Scientist: The target is a bacterial metallo-beta-lactamase domain-containing protein.

Target sequence: MMAMVNDNTVFIDRLTLGPYETNAYIVVCLKTNESLVVDAPAKASDIITSLCGTKPKYILLTHDHYDHTGVLVSLRSRLKVPLAAHLLDSTMIKTPPEISLKDGDSLLLGHLEIQVLHTPGHTPGSLCFRIGQYLFAGDTIFPGGPGRTETPEDFQQILKSITEKIFQLPDDTIIFPGHGDSTSVKKAKEEYALFVSRPHDSVIYGDVTWLSY

Starting binder: MRSFFYYGYLPALARALIKAIKRYGGEEVRSVEDFAALSPEERDALRRRVDERMRNDEDAFEDD

The predicted pose of the binder on its target:
């Protein structure tokens, strides 16, 4: 019932859906009533119900892992709005996205600008979407560390994506991840500073925390 | 016991993963301690098995 954000210009709500408890986000421009959903994990009818009374314009996909795409086919068919995603993340996408996104692209949702960051590492086509002071980060960054990576090279890649793009945003930017609770650029920088203050094996990857225990 | 609760996840993601493992992973991993005792290679194999079985479980994604 209560929104994550509800101010004079933007409404944001989180739906936690599916067997991996994946976050989908509903975003509405309150000036125009235009809306979008970020990711399509499960329960297409619940997502559609959350959009009722709005003018849906996009499905935005952070990355193509199946826990973020579980009802993507159904949602595209029922909403009939374009899917915006990176072409490198097309493995789970039966029909290519109508809007092919690259680093630095922008879209409009009514009066809101959606800025696109290409943040590879978790997947090759991982994207973050920035709307004002809010960043929808998929599985690139979480409270406590980066998303899972498959190789040491991917781990170095996700760190580069985070430090060169996400950490360049204002410190008070709120990060809405693909799973779990929000964080901020400020908190993420503090956690990363702890990580870099310690020696690490040059070949680490996989499930890595920035917090020491 | 090593602090395996800090095995590279946010608490919510770790809890969601263990829940999925309990549902799809078979009987041998029933707790966070069981998961932490696996080698990295065993964890990867378990994740792939869980993902495959979950992907084949249409009810997990469909409307109630």
């Amino acid at each position: 019932m209560m929104a994550m954000v509800n101010d004079n210009t933007v409404f944001i709500d989180r739906l936690t859906l599916g067997p991996y408890e994946t976050n989908a986000y509903i975003v509405v421009c309150l000036k125009t009533n235009e809306s979008l959903v970020v990711d399509a994990p499960a329960k297409a009818s619940d997502i559609i119900t959350s959009l009722c009374g709005t003018k849906p314009k996009y499905i935005l996909l952070t990355h193509d892992h199946y826990d973020h795409t579980g009802v993507l086919v159904s949602l595209r068919s029922r909403l009939k709005v374009p899917l915006a995603a990176h072409l490198l993340d097309s493995t789970m996408i039966k029909t290519p996205p109508e809007i092919s996104l690259k680093d630095g692209d922008s879209l409009l949702l009514g009066h809101l600008e959606i800025q696109v960051l290409h943040t590879p590492g978790h997947t090759p086509g991982s994207l973050c979407f920035r709307i004002g002071q809010y960043l929808f980060a998929g599985d690139t960054i979480f409270p406590g560390g980066p998303g899972r990576t498959e190789t040491p090279e991917d781990f170095q890649q996700i760190l580069k994506s985070i430090t060169e793009k996400i950490f360049q945003l204002p410190d008070d930017t709120i990060i809405f991840p693909g799973h779990g609770d929000s964080t901020s650029v400020k908190k993420a920088k503090e956690e990363y500073a702890l990580f870099v203050s310690r020696p690490h094996d040059s070949v680490i990857y996989g499930d890595v925390t920035w917090l020491s225990y | 016991m090593r602090s395996f609760f800090y095995y590279g996840y946010l608490p919510a993601l770790a809890r969601a993963l263990i829940k999925a493992i309990k549902r799809y992973g078979g009987e041998e991993v029933r707790s966070v301690e069981d998961f932490a005792a696996l080698s990295p290679e065993e964890r990867d194999a378990l994740r792939r098995r869980v993902d495959e079985r979950m992907r084949n479980d249409e009810d997990a994604f469909e409307d109630d």

Colleague: Every structure and binding outcome here is computed, not measured.

Scientist: In the binder's first helix, Ala16 rests against target Tyr20, and Lys19 forms a salt bridge with target Glu21. What would you expect from glycine in place of Ala16 and arginine in place of Lys19?

Colleague: Probably weaker binding, so the starting binder remains the parent. No reliable pose emerges. Glycine may loosen the helix, but either replacement could be responsible.

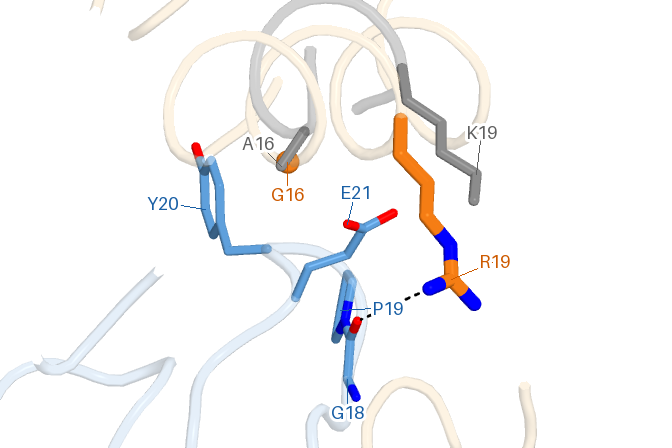
Gly16 and Arg19 near target Tyr20 and Glu21, with old side chains gray, new ones orange and target residues blue. Dashes in these pictures mark polar contacts in a single prediction; the text counts only contacts that most of the models share.

Scientist: In helix 3, Pro40 has no lasting contact, Asp51 hydrogen-bonds to target Tyr20, and Arg55 lies against target Tyr66. Are asparagine in place of Pro40, glutamine in place of Asp51 and leucine in place of Arg55 likely to make the binder stickier?

Colleague: Yes, likely stickier, and this becomes the parent. The pose shifts, Asn40 hydrogen-bonds to target Tyr205's backbone, and Gln51 and Leu55 both meet target Tyr66. Uncharged neighbours may suit that ring, though the replacements share the credit.

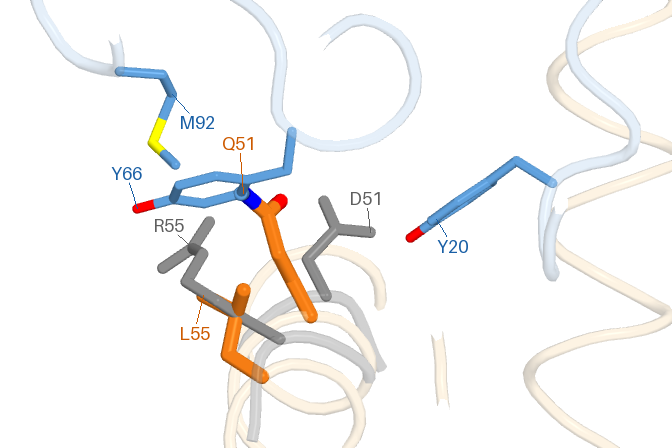
Gln51 and Leu55 with target Tyr20, Tyr66 and Met92.

Scientist: Tyr9, in the binder's opening loop, grazes target Asp207 and Thr209. Would phenylalanine in its place be worth keeping?

Colleague: Yes, predicted binding improves, so it carries forward. Phe9 only brushes Asp207, while binder Arg2 gains a salt bridge to target Asp201. The hydroxyl seems unnecessary, but the local contacts don't explain the gain.

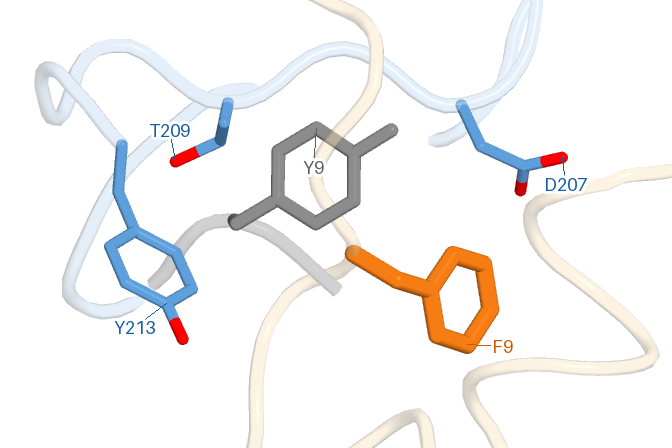
Phenylalanine replacing Tyr9, near target Asp207, Thr209 and Tyr213.

Scientist: Loop residue Leu10 touches target Phe142, Gly144, Gly145 and Thr209. In helix 1, Lys19 pairs with target Glu21, and Ala20 meets target Tyr20. Do phenylalanine in place of Leu10, isoleucine in place of Lys19 and leucine in place of Ala20 favour binding?

Colleague: They strongly disfavour it in the model, so the parent stays. Phe10 spreads along target residues 142 to 146, and Leu20 adds target Pro19, but Ile19 loses its partner. Greasy contact perhaps cannot repay the lost charge pair.

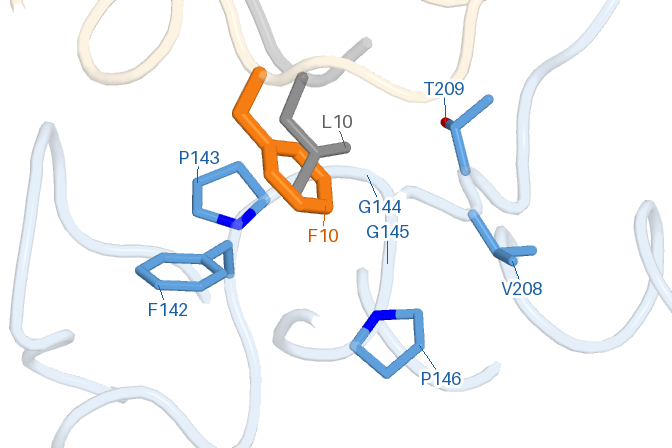
Phenylalanine replacing Leu10, along target Phe142 through Pro146.

Scientist: Glu62, in the binder's tail, lies against target Lys43 in a salt bridge. Is leucine in its place something I'd regret ordering?

Colleague: Probably; predicted binding gets worse, so Glu62 stays. Leucine hardly reaches Lys43 and cannot balance its charge, which suggests the acid matters.

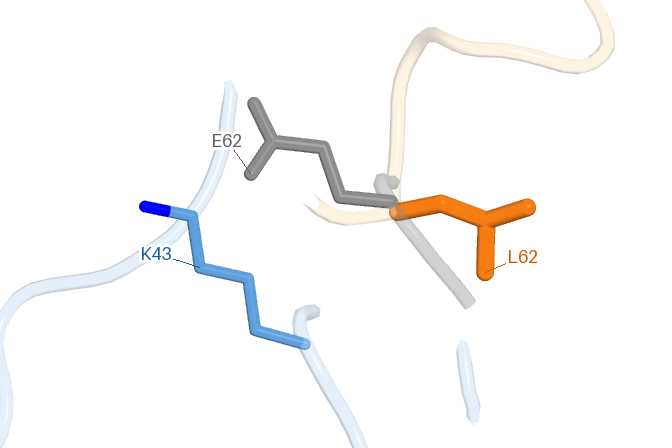
Leucine replacing Glu62, beside target Lys43.

Scientist: Phe9 skims target Asp207. In the tail, Phe61 nestles among target Pro19, Ala42, Tyr66 and Gly70, its backbone hydrogen-bonded to that of target Lys43. What should tyrosine in place of Phe9 and glutamate in place of Phe61 do?

Colleague: Probably weaken binding greatly, leaving the parent unchanged. The model finds no trustworthy pose. Tyr9 already predicts less well than Phe9, but I mainly suspect the charge placed in a largely nonpolar pocket.

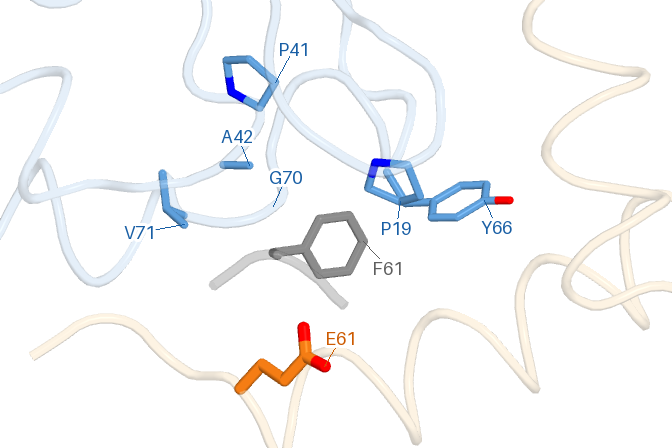
Glutamate replacing Phe61, overlaid on the parent's pose near target Pro19, Ala42 and Tyr66.

Scientist: Loop residue Tyr7 brushes target Tyr213, and Met54 in helix 3 fits against target Pro19, Tyr20 and Tyr66. Would leucine in place of each make the binder stickier?

Colleague: No, likely less sticky, so neither is kept. Leu7 makes no lasting contact, while Leu54 retains the same partners. Branched leucine may fit less comfortably than flexible methionine, though the contacts don't settle it.

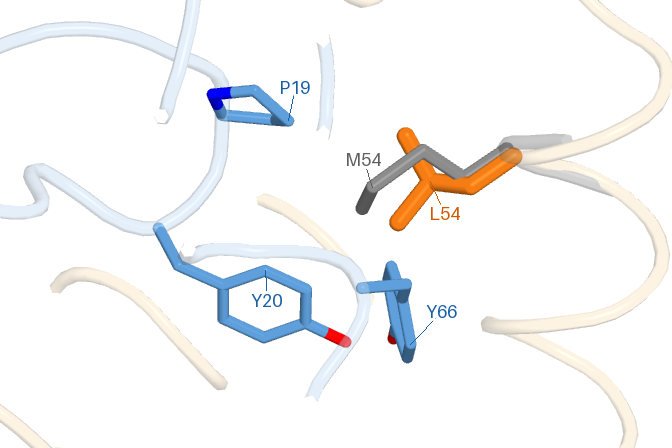
Leucine replacing Met54, with target Pro19, Tyr20 and Tyr66.

Scientist: Leu13 in helix 1 touches target Phe142 and His179, and Phe61 occupies its pocket. Would glycine in place of Leu13 and leucine in place of Phe61 be worth keeping?

Colleague: No, predicted binding declines sharply, and the parent stands. The binder cannot be placed with confidence. Shrinking both hydrophobic side chains plausibly weakens separate anchors at once.

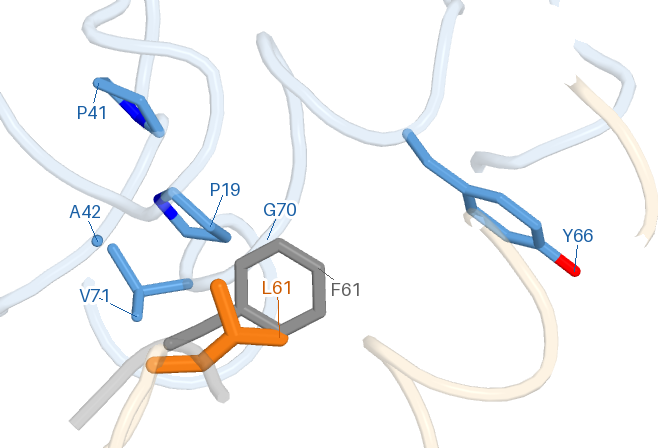
Leucine replacing Phe61, near target Pro19, Ala42, Tyr66 and Gly70.

Scientist: Loop residue Phe5 grazes target Thr209, Tyr24 in helix 1 has no regular partner, and Asp44 in helix 3 grazes target Arg148. Do serine in place of Phe5, lysine in place of Tyr24 and glutamate in place of Asp44 favour binding?

Colleague: The prediction heavily disfavours them, so all are dropped. Ser5 and Lys24 hold no contact. Glu44 pairs with Arg148 but approaches target Glu150, and that repulsion may offset the attraction. The pose also shifts, separating binder Met54 from target Tyr20.

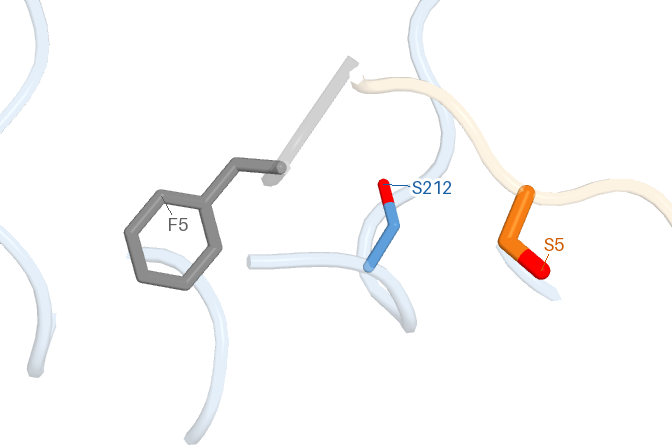
Serine replacing Phe5 near target Ser212, with the parent overlaid on the new pose.

Scientist: Loop residue Tyr6 leans on target Val208. Arg47 in helix 3 pairs with target Asp207 but presses against the like-charged target Arg148. Would I regret valine in place of Tyr6 and asparagine in place of Arg47?

Colleague: Not really; predicted binding is about the same, and the parent stays. Val6 just reaches target Thr209, and Asn47 skims Arg148. Losing an attraction and a repulsion together may roughly cancel.

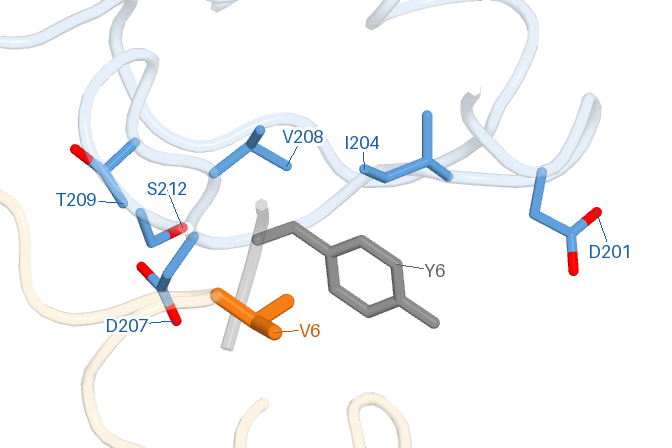
Valine replacing Tyr6, near target Asp207, Val208 and Thr209.

Scientist: Ala16 in helix 1 sits against target Tyr20 and Glu21, and Asn40 in helix 3 against target Tyr205. What do you expect from arginine in place of Ala16 and valine in place of Asn40?

Colleague: Probably much weaker binding, so neither carries forward. Arg16 keeps the same neighbours without forming a salt bridge to Glu21, and Val40 scarcely meets Tyr205. Crowding at 16 or the looser contact at 40 could be responsible.

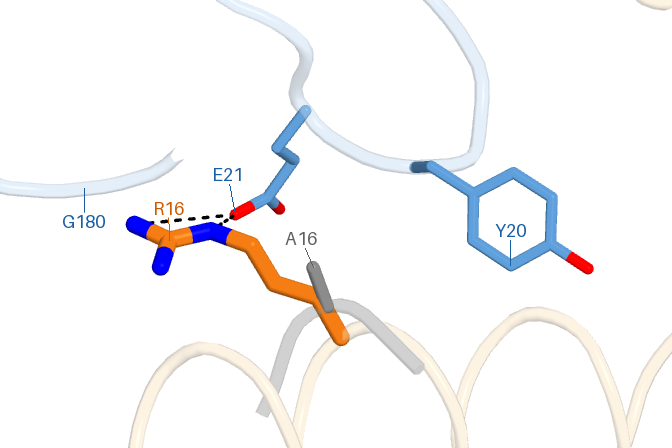
Arginine replacing Ala16, with target Tyr20, Glu21 and Gly180.

Scientist: In the opening loop, Arg2 pairs with target Asp201 and Tyr6 meets target Val208, while Met54 touches target Pro19, Tyr20 and Tyr66. Are tyrosine in place of Arg2, lysine in place of Tyr6 and tryptophan in place of Met54 likely to add stickiness?

Colleague: No, this is likely far less sticky, and the parent remains. Tyr2 and Lys6 lose contact, and Trp54 trades Tyr20 for target Asp67. Binder Phe61 also leaves target Pro19 and Ala42, so tryptophan's bulk may disturb the neighbouring pocket.

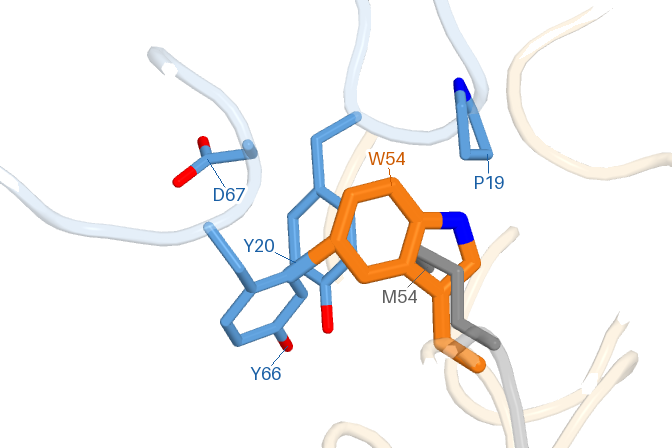
Tryptophan replacing Met54, with target Pro19, Tyr20, Tyr66 and Asp67.

Scientist: Phe5 lightly touches target Thr209, and Leu17 in helix 1 rests on target Tyr20. Would leucine in place of Phe5 and alanine in place of Leu17 be worth adopting?

Colleague: No, modelled binding declines, so both are dropped. Leu5 has no stable partner, and Ala17 only grazes Tyr20. Alanine may be too short to cover that ring, even though binder Val50 now reaches it.

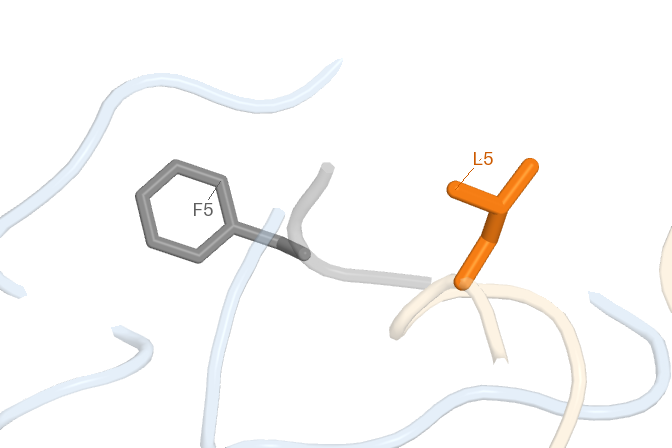
Leucine replacing Phe5, with the parent overlaid on the new pose and no target residue near enough to draw.

Scientist: Asp44 brushes target Arg148, and Phe61 fills the pocket by target Pro19 and Tyr66. Do glutamate in place of Asp44 and glutamine in place of Phe61 favour binding?

Colleague: They are predicted to disfavour it greatly, so the parent holds. Glu44 again sits between Arg148's attraction and target Glu150's repulsion. Gln61 loses the pocket, which probably needs an aromatic ring, although position 61 never changes alone.

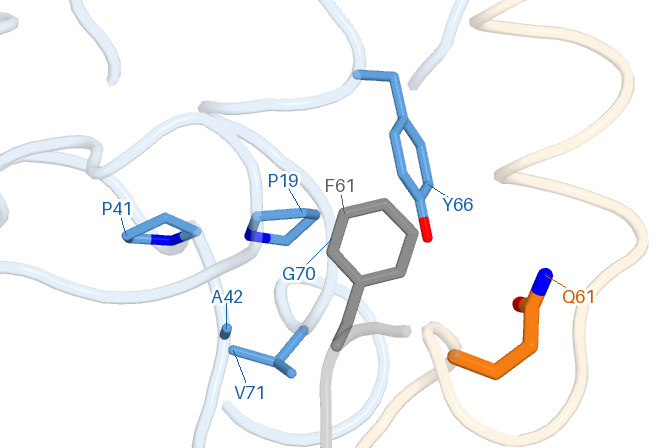
Glutamine replacing Phe61, near target Pro19, Ala42, Tyr66 and Gly70.

Scientist: Loop residue Phe4 skims target Tyr213, and Ala20 in helix 1 touches target Tyr20. Would I regret arginine in place of Phe4 and asparagine in place of Ala20?

Colleague: No, predicted binding improves, making this the parent. Arg4 lies against Tyr213. Asn20 meets Tyr20 and target Pro19, and hydrogen-bonds to Pro19's backbone, which leucine's side chain cannot do. Either replacement may help. Binder Arg2's salt bridge disappears, so it seems dispensable.

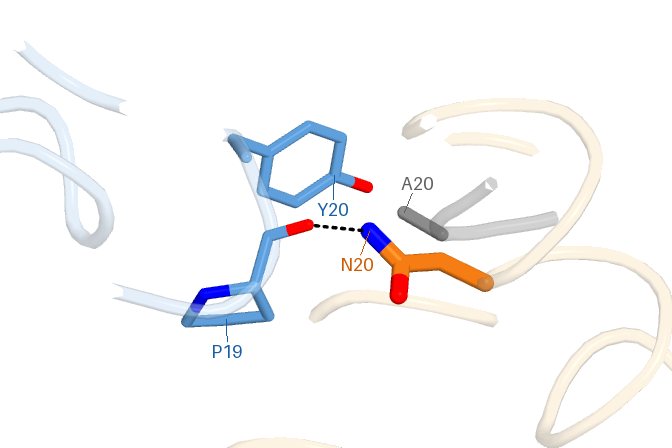
Asparagine replacing Ala20, with target Pro19 and Tyr20.

Scientist: Phe9 now rests against target Asp207, while Arg23 in helix 1 has no lasting partner. What should methionine in place of Phe9 and lysine in place of Arg23 do?

Colleague: Probably strengthen binding, and both carry forward. Met9 still meets Asp207, and Lys23 stays free. Methionine may adapt better to the surface, but the contacts show no clear cause.

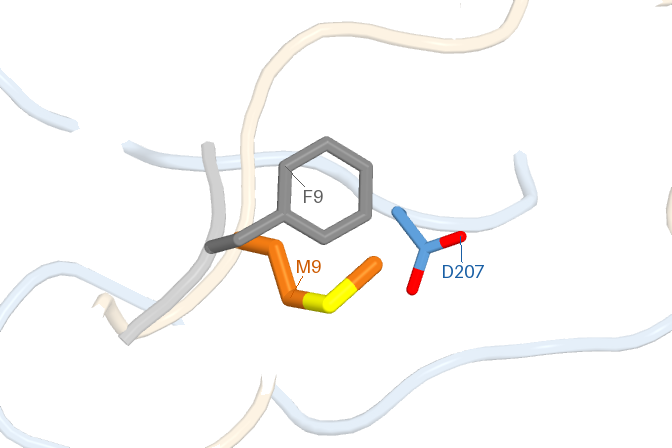
Methionine replacing Phe9, beside target Asp207.

Scientist: Leu10 now touches target Phe142 and His179. Is methionine in its place likely to make the binder stickier?

Colleague: No, likely about unchanged, so Leu10 stays. Met10 keeps both partners and adds target Gly180. Either similarly sized hydrophobic chain seems to serve.

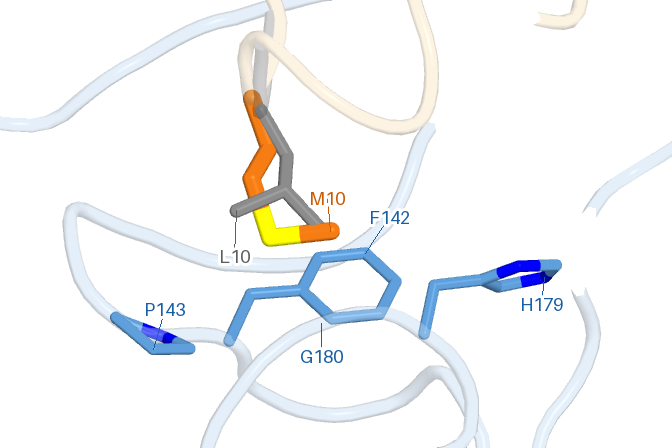
Methionine replacing Leu10, near target Phe142, His179 and Gly180.

Scientist: With Met9 against target Asp207 and Leu10 against target Phe142 and His179, would tyrosine in place of Met9 and glycine in place of Leu10 be worth keeping?

Colleague: No, predicted binding declines, so the parent stays. Tyr9 reaches Phe142 and hydrogen-bonds to Asp207 and the backbone of target Arg148, but Gly10 loses contact. The new bonds may not repay the missing leucine.

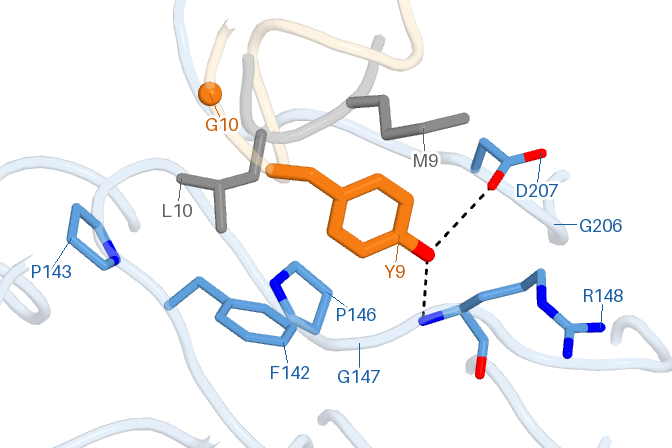
Tyr9 and Gly10 near target Phe142, Arg148 and Asp207.

Scientist: Which design comes out best overall?

Colleague: The one carrying Arg4, Met9, Asn20, Lys23, Asn40, Gln51 and Leu55. It has a confidently modelled interface and is predicted to bind far better than the starting binder.

Final sequence: MRSRFYYGMLPALARALIKNIKKYGGEEVRSVEDFAALSNEERDALRRRVQERMLNDEDAFEDD

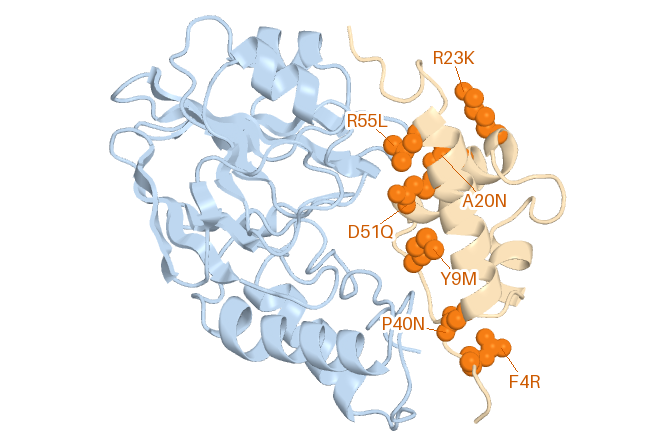
The final complex, with the target pale blue, the binder pale orange and side chains that differ from the start as orange spheres.

Scientist: What does this target want from a binder?

Colleague: The predictions favour hydrophobic cover around target Pro19, Tyr20 and Tyr66, supplied by the binder's aromatic Phe61, flexible Met54, Leu17, Leu55 and small Ala16. Target Phe142 and His179 suit medium-sized nonpolar chains at binder positions 10 and 13. At binder position 9, the better designs carry phenylalanine or methionine.

Around those patches, they favour an acid at binder position 62 facing target Lys43. The best design also has uncharged amides at 20, 40 and 51, beside target Pro19, Tyr205 and Tyr66 respectively.

They argue against losing the binder's ring at 61, glycine at 10, 13 or 16, extra bulk at 16 or 54, and glutamate at 44 near target Glu150. Most of those warnings come from combined replacements, so they are less certain than the case for keeping Glu62.